Scientist: What surface does this minibinder cover on its target, a c-type cytochrome from Vibrio?

The target sequence is: MNKPLLVLCMLLPTLALANPHKEIIEARQAAFQTVEENTDAIAAALRGSEIDWAALATLSAQLVEQTLLLQTAFPQGSTEDSKARTSIWENPDKFKEQLAKLDASMIQLNTAVLAQNQSGASDTIKEGLTTCKACHRSYRARR

The 63-residue starting binder is: MASIFIFVYQALQKSKNEKLKKEMEEAMKEFLESDDSDDPIARNQILVKLLMLARKLIQEQQQ

The two are predicted to dock like this:
């Protein structure tokens, strides 16, 4: 048995007792923060003269992970006690499209990073930053 | 973090697509065995392969 599998089994009973909405709300907030932080870090690194492609591979893989989580992070009924705009659930097709576009951008960015394609990564990160801001604005309620 | 692996594990248990389940299980094993790797690019490639398979699994569950 691998250690991570054993840890996963130990966590399952605990999650069944916890409030699943509280944890998923915190996870999606953290995911948006990570997306913003990692895209900013990648953009800054791509402007440098010596690019650490291994570091960018890690940062962009984390983006692909977090945008996957976001695809599943808005279950019905998770608006209570959250900062999410209710319009997400009133117009879910638009928000789903924004999340899908963000996810596609992060996958494309990771592909460019793994190929060490500086110009491709730079172009994709510009689109990713725009998509990140649009998606986060649709998600987050004003104060 | 740990929540994405829990979600993938639960979705894997529900899937009836035996080919996808086998690919997911092999990718998860490969990723867990790479924990000690000194090659972070290779480890990240394995992780992204797993995440792409997870997308297919999630899309299957939503159909």
């Amino acid at each position: 048995m691998n250690k991570p599998l054993l840890v996963l089994c130990m966590l399952l009973p605990t999650l069944a007792l916890a409030n699943p909405h509280k944890e998923i709300i915190e996870a999606r907030q953290a995911a948006f923060q990570t997306v913003e932080e990692n895209t900013d870090a990648i953009a800054a690194a791509l402007r440098g003269s010596e690019i650490d492609w291994a570091a960018l591979a890690t940062l962009s893989a984390q983006l692909v992970e977090q945008t996957l989580l976001l695809q599943t992070a808005f279950p019905q009924g998770s608006t209570e006690d959250s900062k999410a705009r209710t319009s997400i659930w009133e117009n879910p097709d638009k928000f789903k499209e924004q999340l899908a576009k963000l996810d596609a951008s992060m996958i494309q960015l990771n592909t460019a990073v793994l190929a060490q394609n500086q110009s491709g990564a730079s172009d994709t990160i510009k689109e990713g930053l725009t998509t990140c801001k649009a998606c986060h604005r649709s998600y987050r309620a004003r104060r | 973090m740990a929540s994405i692996f829990i979600f993938v594990y639960q979705a894997l248990q529900k899937s009836k697509n035996e080919k996808l389940k086998k690919e997911m299980e092999e990718a998860m094993k490969e990723f867990l065995e790479s924990d000690d790797s000194d090659d972070p690019i290779a480890r990240n490639q394995i992780l992204v392969k797993l995440l792409m398979l997870a997308r297919k699994l999630i899309q299957e569950q939503q159909q």

Colleague: It covers a helical face where alanines, leucines and other nonpolar residues lie among threonines and acidic side chains. The binder's third helix runs from target Ala54 past Ala61 and Val64 to Thr72, also reaching Asp103 and Ile107, while its first helix rests near Leu69. Every structure and binding effect here comes from computation rather than experiment.

Scientist: What happens with binder methionine 1 to serine, isoleucine 6 to arginine and leucine 47 to phenylalanine?

Colleague: Predicted affinity rises, and this mutant becomes the parent sequence. Ile6 only grazed target Leu12, whereas Arg6 forms a salt bridge with target Glu23. Phe47 lies against target Glu65, replacing leucine's faint touch on Ala61. Ser1 gives up a marginal contact with that glutamate, and binder Ile58 leaves target Leu68. The charge pair and broader packing may both help, but neither is isolated.

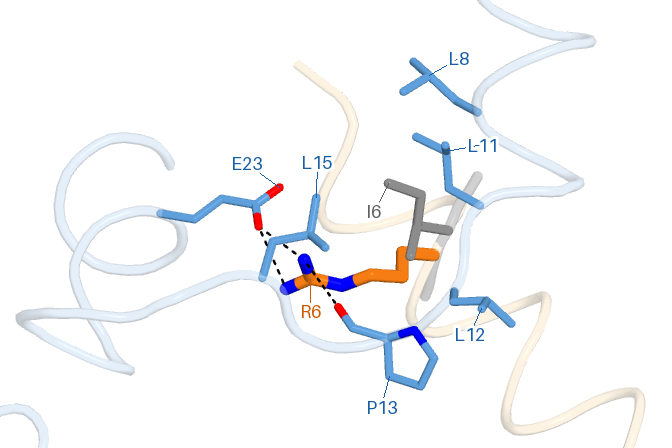
Isoleucine 6 to arginine, with the old side chain gray, the new one orange, and target residues including Leu12 and Glu23 blue. Throughout, dashed lines are the polar contacts of just the one model drawn; the text follows the consensus of the predictions, so the two can differ.

Scientist: And isoleucine 4 to valine, valine 8 to isoleucine and leucine 51 to asparagine?

Colleague: That mutant is a far poorer predicted binder. The pose shifts, position 4 trades target Leu68 and Leu69 for Glu65, and binder Phe47 picks up target Ala61. Position 8 has no stable contact either way. Asn51 keeps leucine's neighbors, target Val64, Glu65 and Leu68, so the cost may come from burying a polar amide in a largely nonpolar spot.

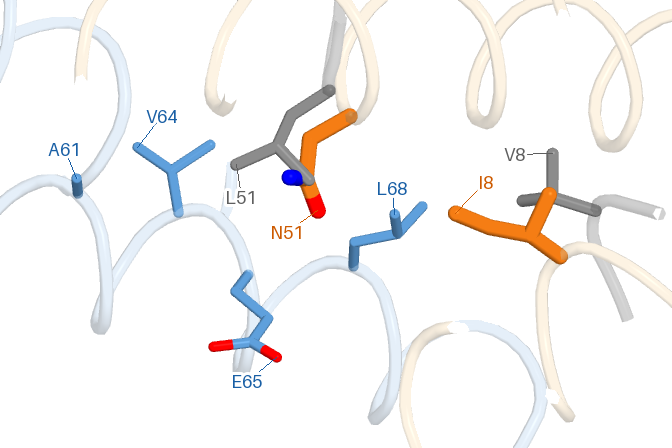
Leucine 51 to asparagine and valine 8 to isoleucine, with target Ala61, Val64, Glu65 and Leu68.

Scientist: What about arginine 55 to serine alone?

Colleague: Predicted affinity falls sharply. Binder Arg55 forms a salt bridge with target Asp103, hydrogen-bonds to the backbone of Val64, and lies against Leu68 and Ile107. With serine, the binder cannot be placed reliably. A short, neutral side chain presumably supplies neither the reach nor the charge this site uses.

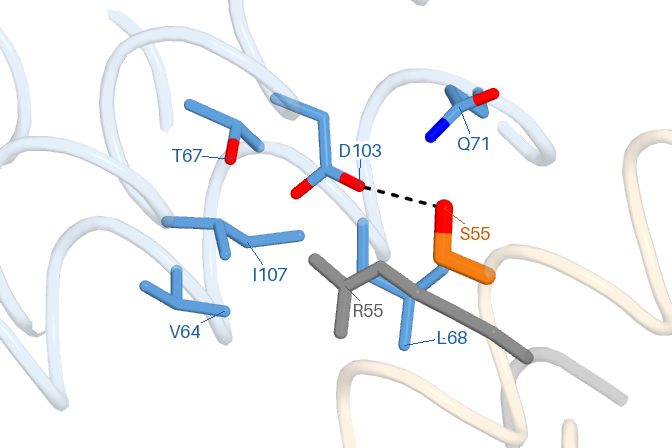
Arginine 55 to serine, near target Val64, Leu68, Asp103 and Ile107.

Scientist: How do arginine 43 to aspartate, phenylalanine 47 to proline and leucine 51 to tyrosine fare?

Colleague: They give a much poorer predicted binder, with no dependable pose. Arg43 had no lasting target contact, but Phe47 and Leu51 covered the patch around target Glu65. Proline may disrupt the binder's third helix, and tyrosine may crowd the interface.

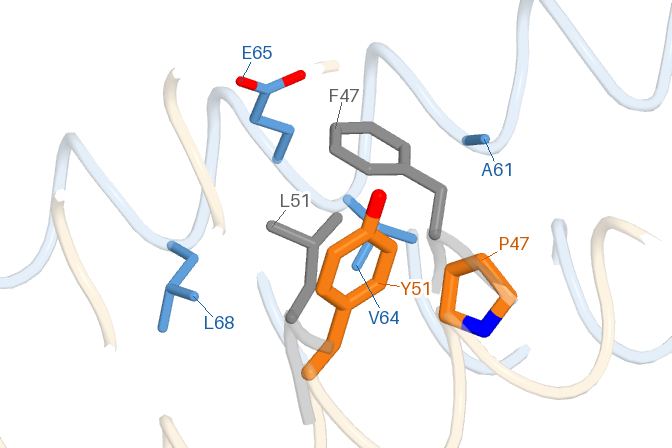
Leucine 51 to tyrosine and phenylalanine 47 to proline, beside target Ala61, Val64, Glu65 and Leu68.

Scientist: What does asparagine 44 to alanine do?

Colleague: It makes a better predicted binder and joins the parent sequence. Asn44 touched target Ala57 and Ala61 and hydrogen-bonded to Thr58, while Ala44 keeps only Ala57. Those losses don't explain the gain. Alanine favors helices and costs less to take out of water, which may outweigh the hydrogen bond.

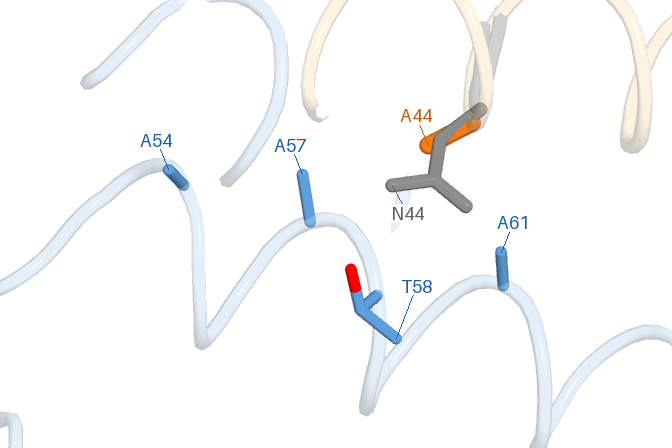
Asparagine 44 to alanine, facing target Ala54, Ala57, Thr58 and Ala61.

Scientist: And alanine 44 to glycine, valine 48 to leucine and arginine 55 to phenylalanine?

Colleague: Predicted affinity falls steeply. The binder sits differently, and none of these positions holds a stable contact. Gone are Ala44 on target Ala57, Val48 on target Ala61 and Asn110, and the whole arginine network. Losing Arg55 could suffice, though glycine may also loosen the helix.

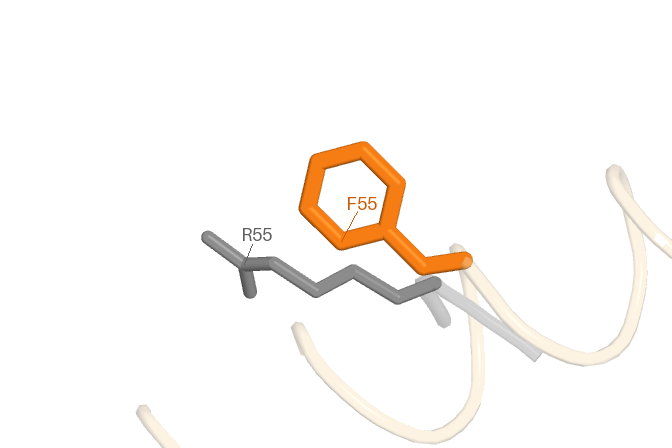
Arginine 55 to phenylalanine, with the old binder laid onto the new pose and no target residue close enough to draw.

Scientist: What about proline 40 to histidine, alanine 44 to phenylalanine and arginine 55 to isoleucine?

Colleague: This is a far poorer predicted binder, and its placement is uncertain. Binder Pro40 and Ala44 sat against target Ala54 and Ala57, respectively, where bulky aromatic rings may fit badly. Isoleucine is nonpolar and cannot replace arginine's salt bridge.

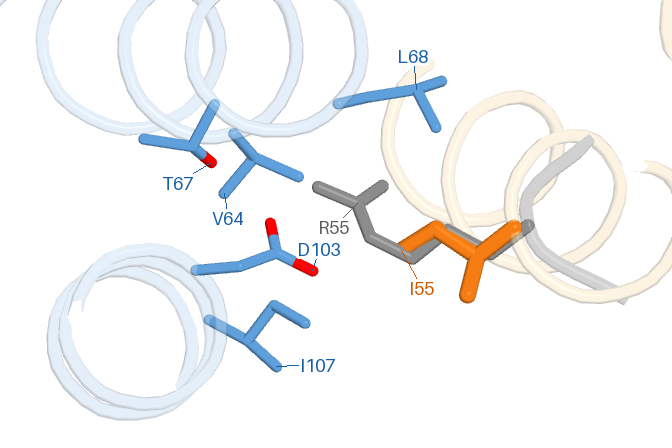
Arginine 55 to isoleucine, overlaid on the parent pose, with target Val64, Leu68, Asp103 and Ile107.

Scientist: And proline 40 to isoleucine, arginine 55 to phenylalanine and isoleucine 58 to methionine?

Colleague: Predicted affinity falls a long way, with no trustworthy pose. In the parent sequence, Pro40 meets target Ala54 and Ile58 meets target Thr72. Their replacements remain nonpolar, so the loss of Arg55's polar bonds is the likelier cause.

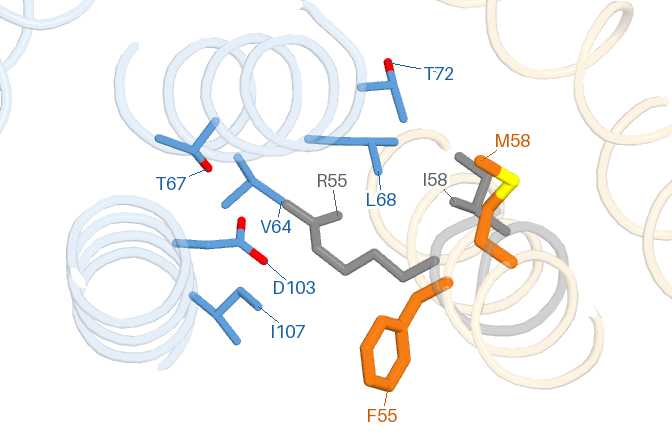
Arginine 55 to phenylalanine and isoleucine 58 to methionine, overlaid on the parent pose, near target Leu68, Thr72 and Asp103.

Scientist: What comes of serine 3 to leucine, isoleucine 4 to valine and proline 40 to glutamate?

Colleague: Predicted affinity rises, and all three enter the parent sequence. Ser3 only brushed target Ala27 and Leu69, while Leu3 settles against Leu69. Val4 keeps that leucine but releases target Glu65 and Leu68. Glu40 retains target Ala54 and adds a hydrogen bond to Thr58. The pose shifts, and binder Leu51 loses target Leu68. The new nonpolar cover and hydrogen bond are plausible contributors, though the credit can't be divided.

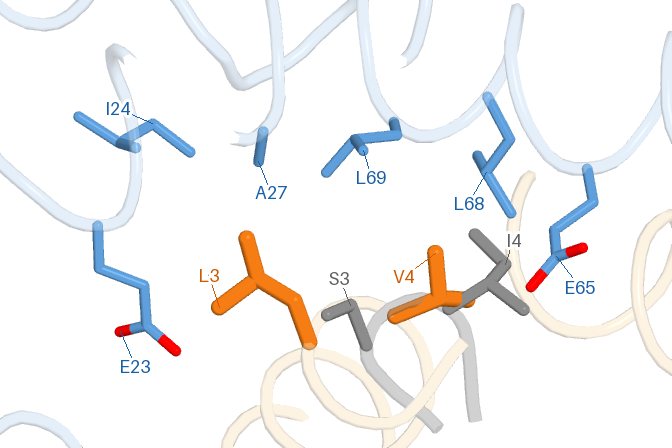
Serine 3 to leucine and isoleucine 4 to valine, with target Ala27, Glu65, Leu68 and Leu69.

Scientist: How about tyrosine 9 to tryptophan, lysine 29 to leucine and arginine 55 to glutamate?

Colleague: The mutant is a much poorer predicted binder and cannot be positioned with confidence. Tyr9 rested on target Leu6 and Cys9, while Lys29 had no regular partner. Glutamate at 55 would bring a negative charge toward target Asp103, probably turning attraction into repulsion.

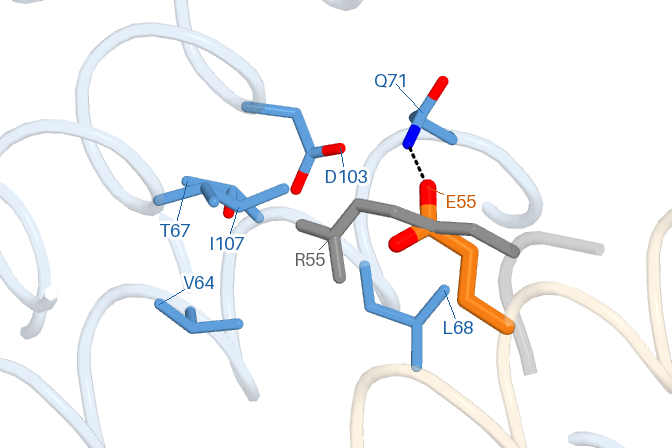
Arginine 55 to glutamate, near target Val64, Leu68, Asp103 and Ile107.

Scientist: And serine 1 to histidine, isoleucine 41 to serine and arginine 55 to leucine?

Colleague: Predicted affinity falls heavily, and no reliable pose emerges. In the current parent sequence, Ser1 makes a backbone hydrogen bond with target Glu65, and Ile41 leans on target Trp53 and Ala54. Serine at 41 offers less nonpolar surface, and leucine at 55 can mimic only arginine's hydrocarbon stem. Either could contribute.

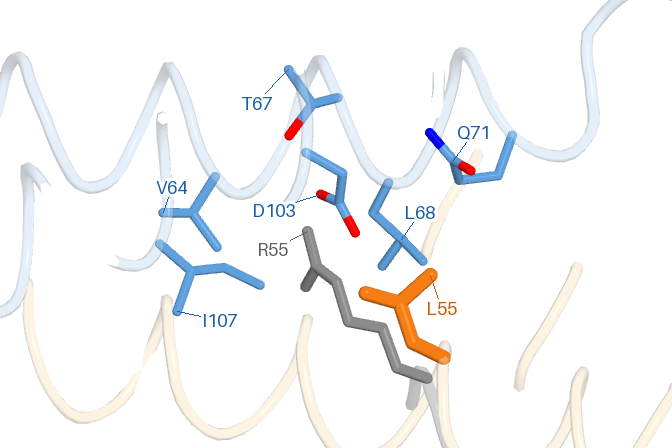
Arginine 55 to leucine, overlaid on the parent pose, with target Val64, Leu68, Asp103 and Ile107.

Scientist: What follows from arginine 6 to glutamine, leucine 32 to phenylalanine and arginine 55 to methionine?

Colleague: A far poorer predicted binder, with an unresolved pose. Leu32 only skimmed target Leu5, but the arginines paired with target Glu23 and Asp103. Both their replacements are long yet neutral, suggesting that length doesn't substitute for charge.

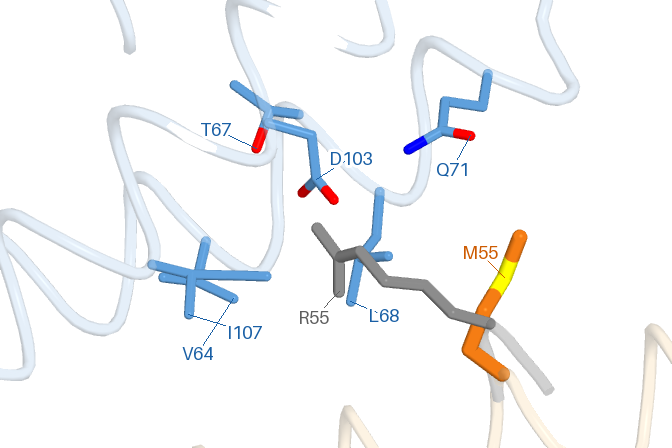
Arginine 55 to methionine, beside target Val64, Leu68, Asp103 and Ile107.

Scientist: What about arginine 6 to leucine, lysine 29 to glutamate and leucine 51 to isoleucine?

Colleague: Predicted affinity falls greatly. Leu6 loses the salt bridge to target Glu23 and merely grazes Ala16. Position 29 still has no stable contact. Ile51 keeps target Val64 and Glu65 and adds Leu68. The missing bridge is a likely cause, though isoleucine's branching near the backbone may also suit the helix less well.

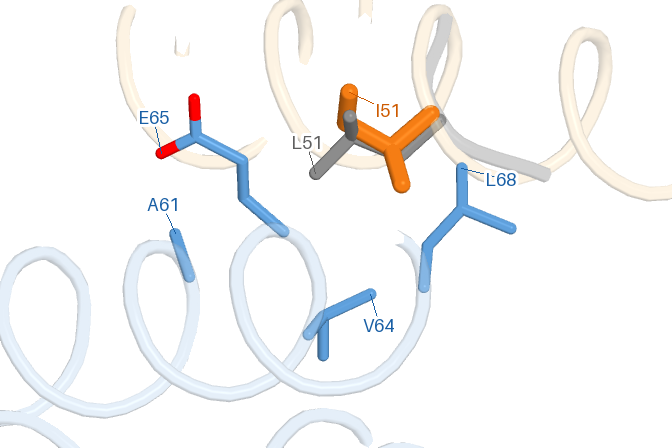
Leucine 51 to isoleucine, facing target Ala61, Val64, Glu65 and Leu68.

Scientist: And alanine 42 to isoleucine?

Colleague: Predicted affinity is essentially unchanged, so the parent sequence keeps alanine. Neither side chain engages the target consistently, so the added bulk probably has nothing to act on.

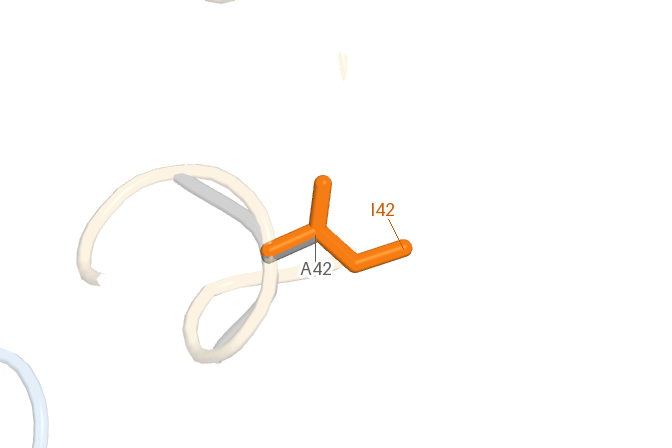
Alanine 42 to isoleucine, with no target residue near enough to draw.

Scientist: What does isoleucine 41 to valine do?

Colleague: It gives about as good a predicted binder, and isoleucine stays. The shorter valine keeps target Ala54 but no longer reaches Trp53, suggesting that the tryptophan contact adds little.

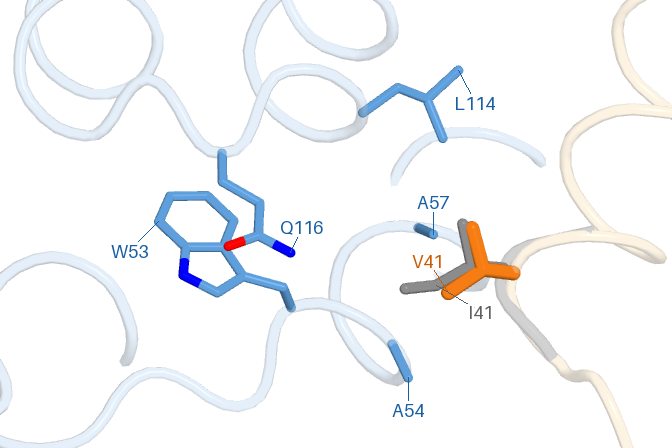
Isoleucine 41 to valine, near target Trp53, Ala54, Ala57 and Leu114.

Scientist: And tyrosine 9 to leucine, leucine 51 to phenylalanine and arginine 55 to aspartate?

Colleague: Predicted affinity falls sharply, leaving no credible pose. Tyr9 had covered target Leu6 and Cys9, and Leu51 target Val64 and Glu65. Reshaping either contact may hurt, but aspartate at 55 is the chief suspect, being short and of the same charge as target Asp103.

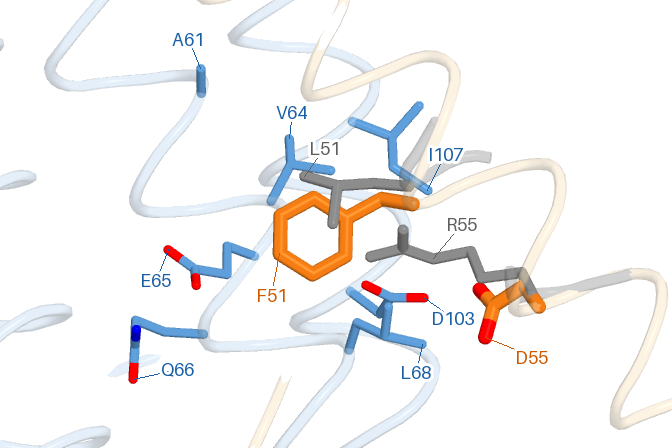
Arginine 55 to aspartate and leucine 51 to phenylalanine, overlaid on the parent pose, with target Val64, Glu65, Leu68 and Asp103.

Scientist: Which design comes out best overall?

Colleague: The current parent sequence, a far better predicted binder than the start, with a confidently modelled interface. It carries the new residues Ser1, Leu3, Val4, Arg6, Glu40, Ala44 and Phe47.

Its sequence is: SALVFRFVYQALQKSKNEKLKKEMEEAMKEFLESDDSDDEIARAQIFVKLLMLARKLIQEQQQ

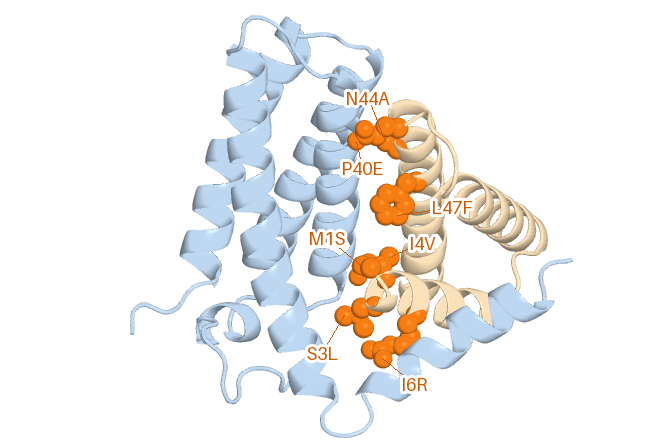
The whole final complex, with the target pale blue, the binder pale orange, and side chains that differ from the start as orange spheres.

Scientist: So what does this target want from a binder?

Colleague: The predictions most clearly favor arginine at binder position 55, reaching target Asp103 and the Val64 backbone while lying on Leu68 and Ile107. Every mutant lacking it is a far poorer predicted binder, though only serine isolates the effect. They also favor alanine over asparagine at 44, facing target Ala57.

Combined mutations support Arg6 beside target Glu23, Leu3 and Val4 on target Leu69, Glu40 bonding to target Thr58, and Phe47 over target Ala61 and Glu65. Nonpolar binder residues Val48, Leu51 and Met52 fill the middle of the interface, while position 41 tolerates valine and 42 isoleucine. Above all, the predictions argue against a neutral or acidic residue at 55. Less certainly, they disfavor losing the charge at 6, replacing Leu51, or putting proline or glycine within the third helix.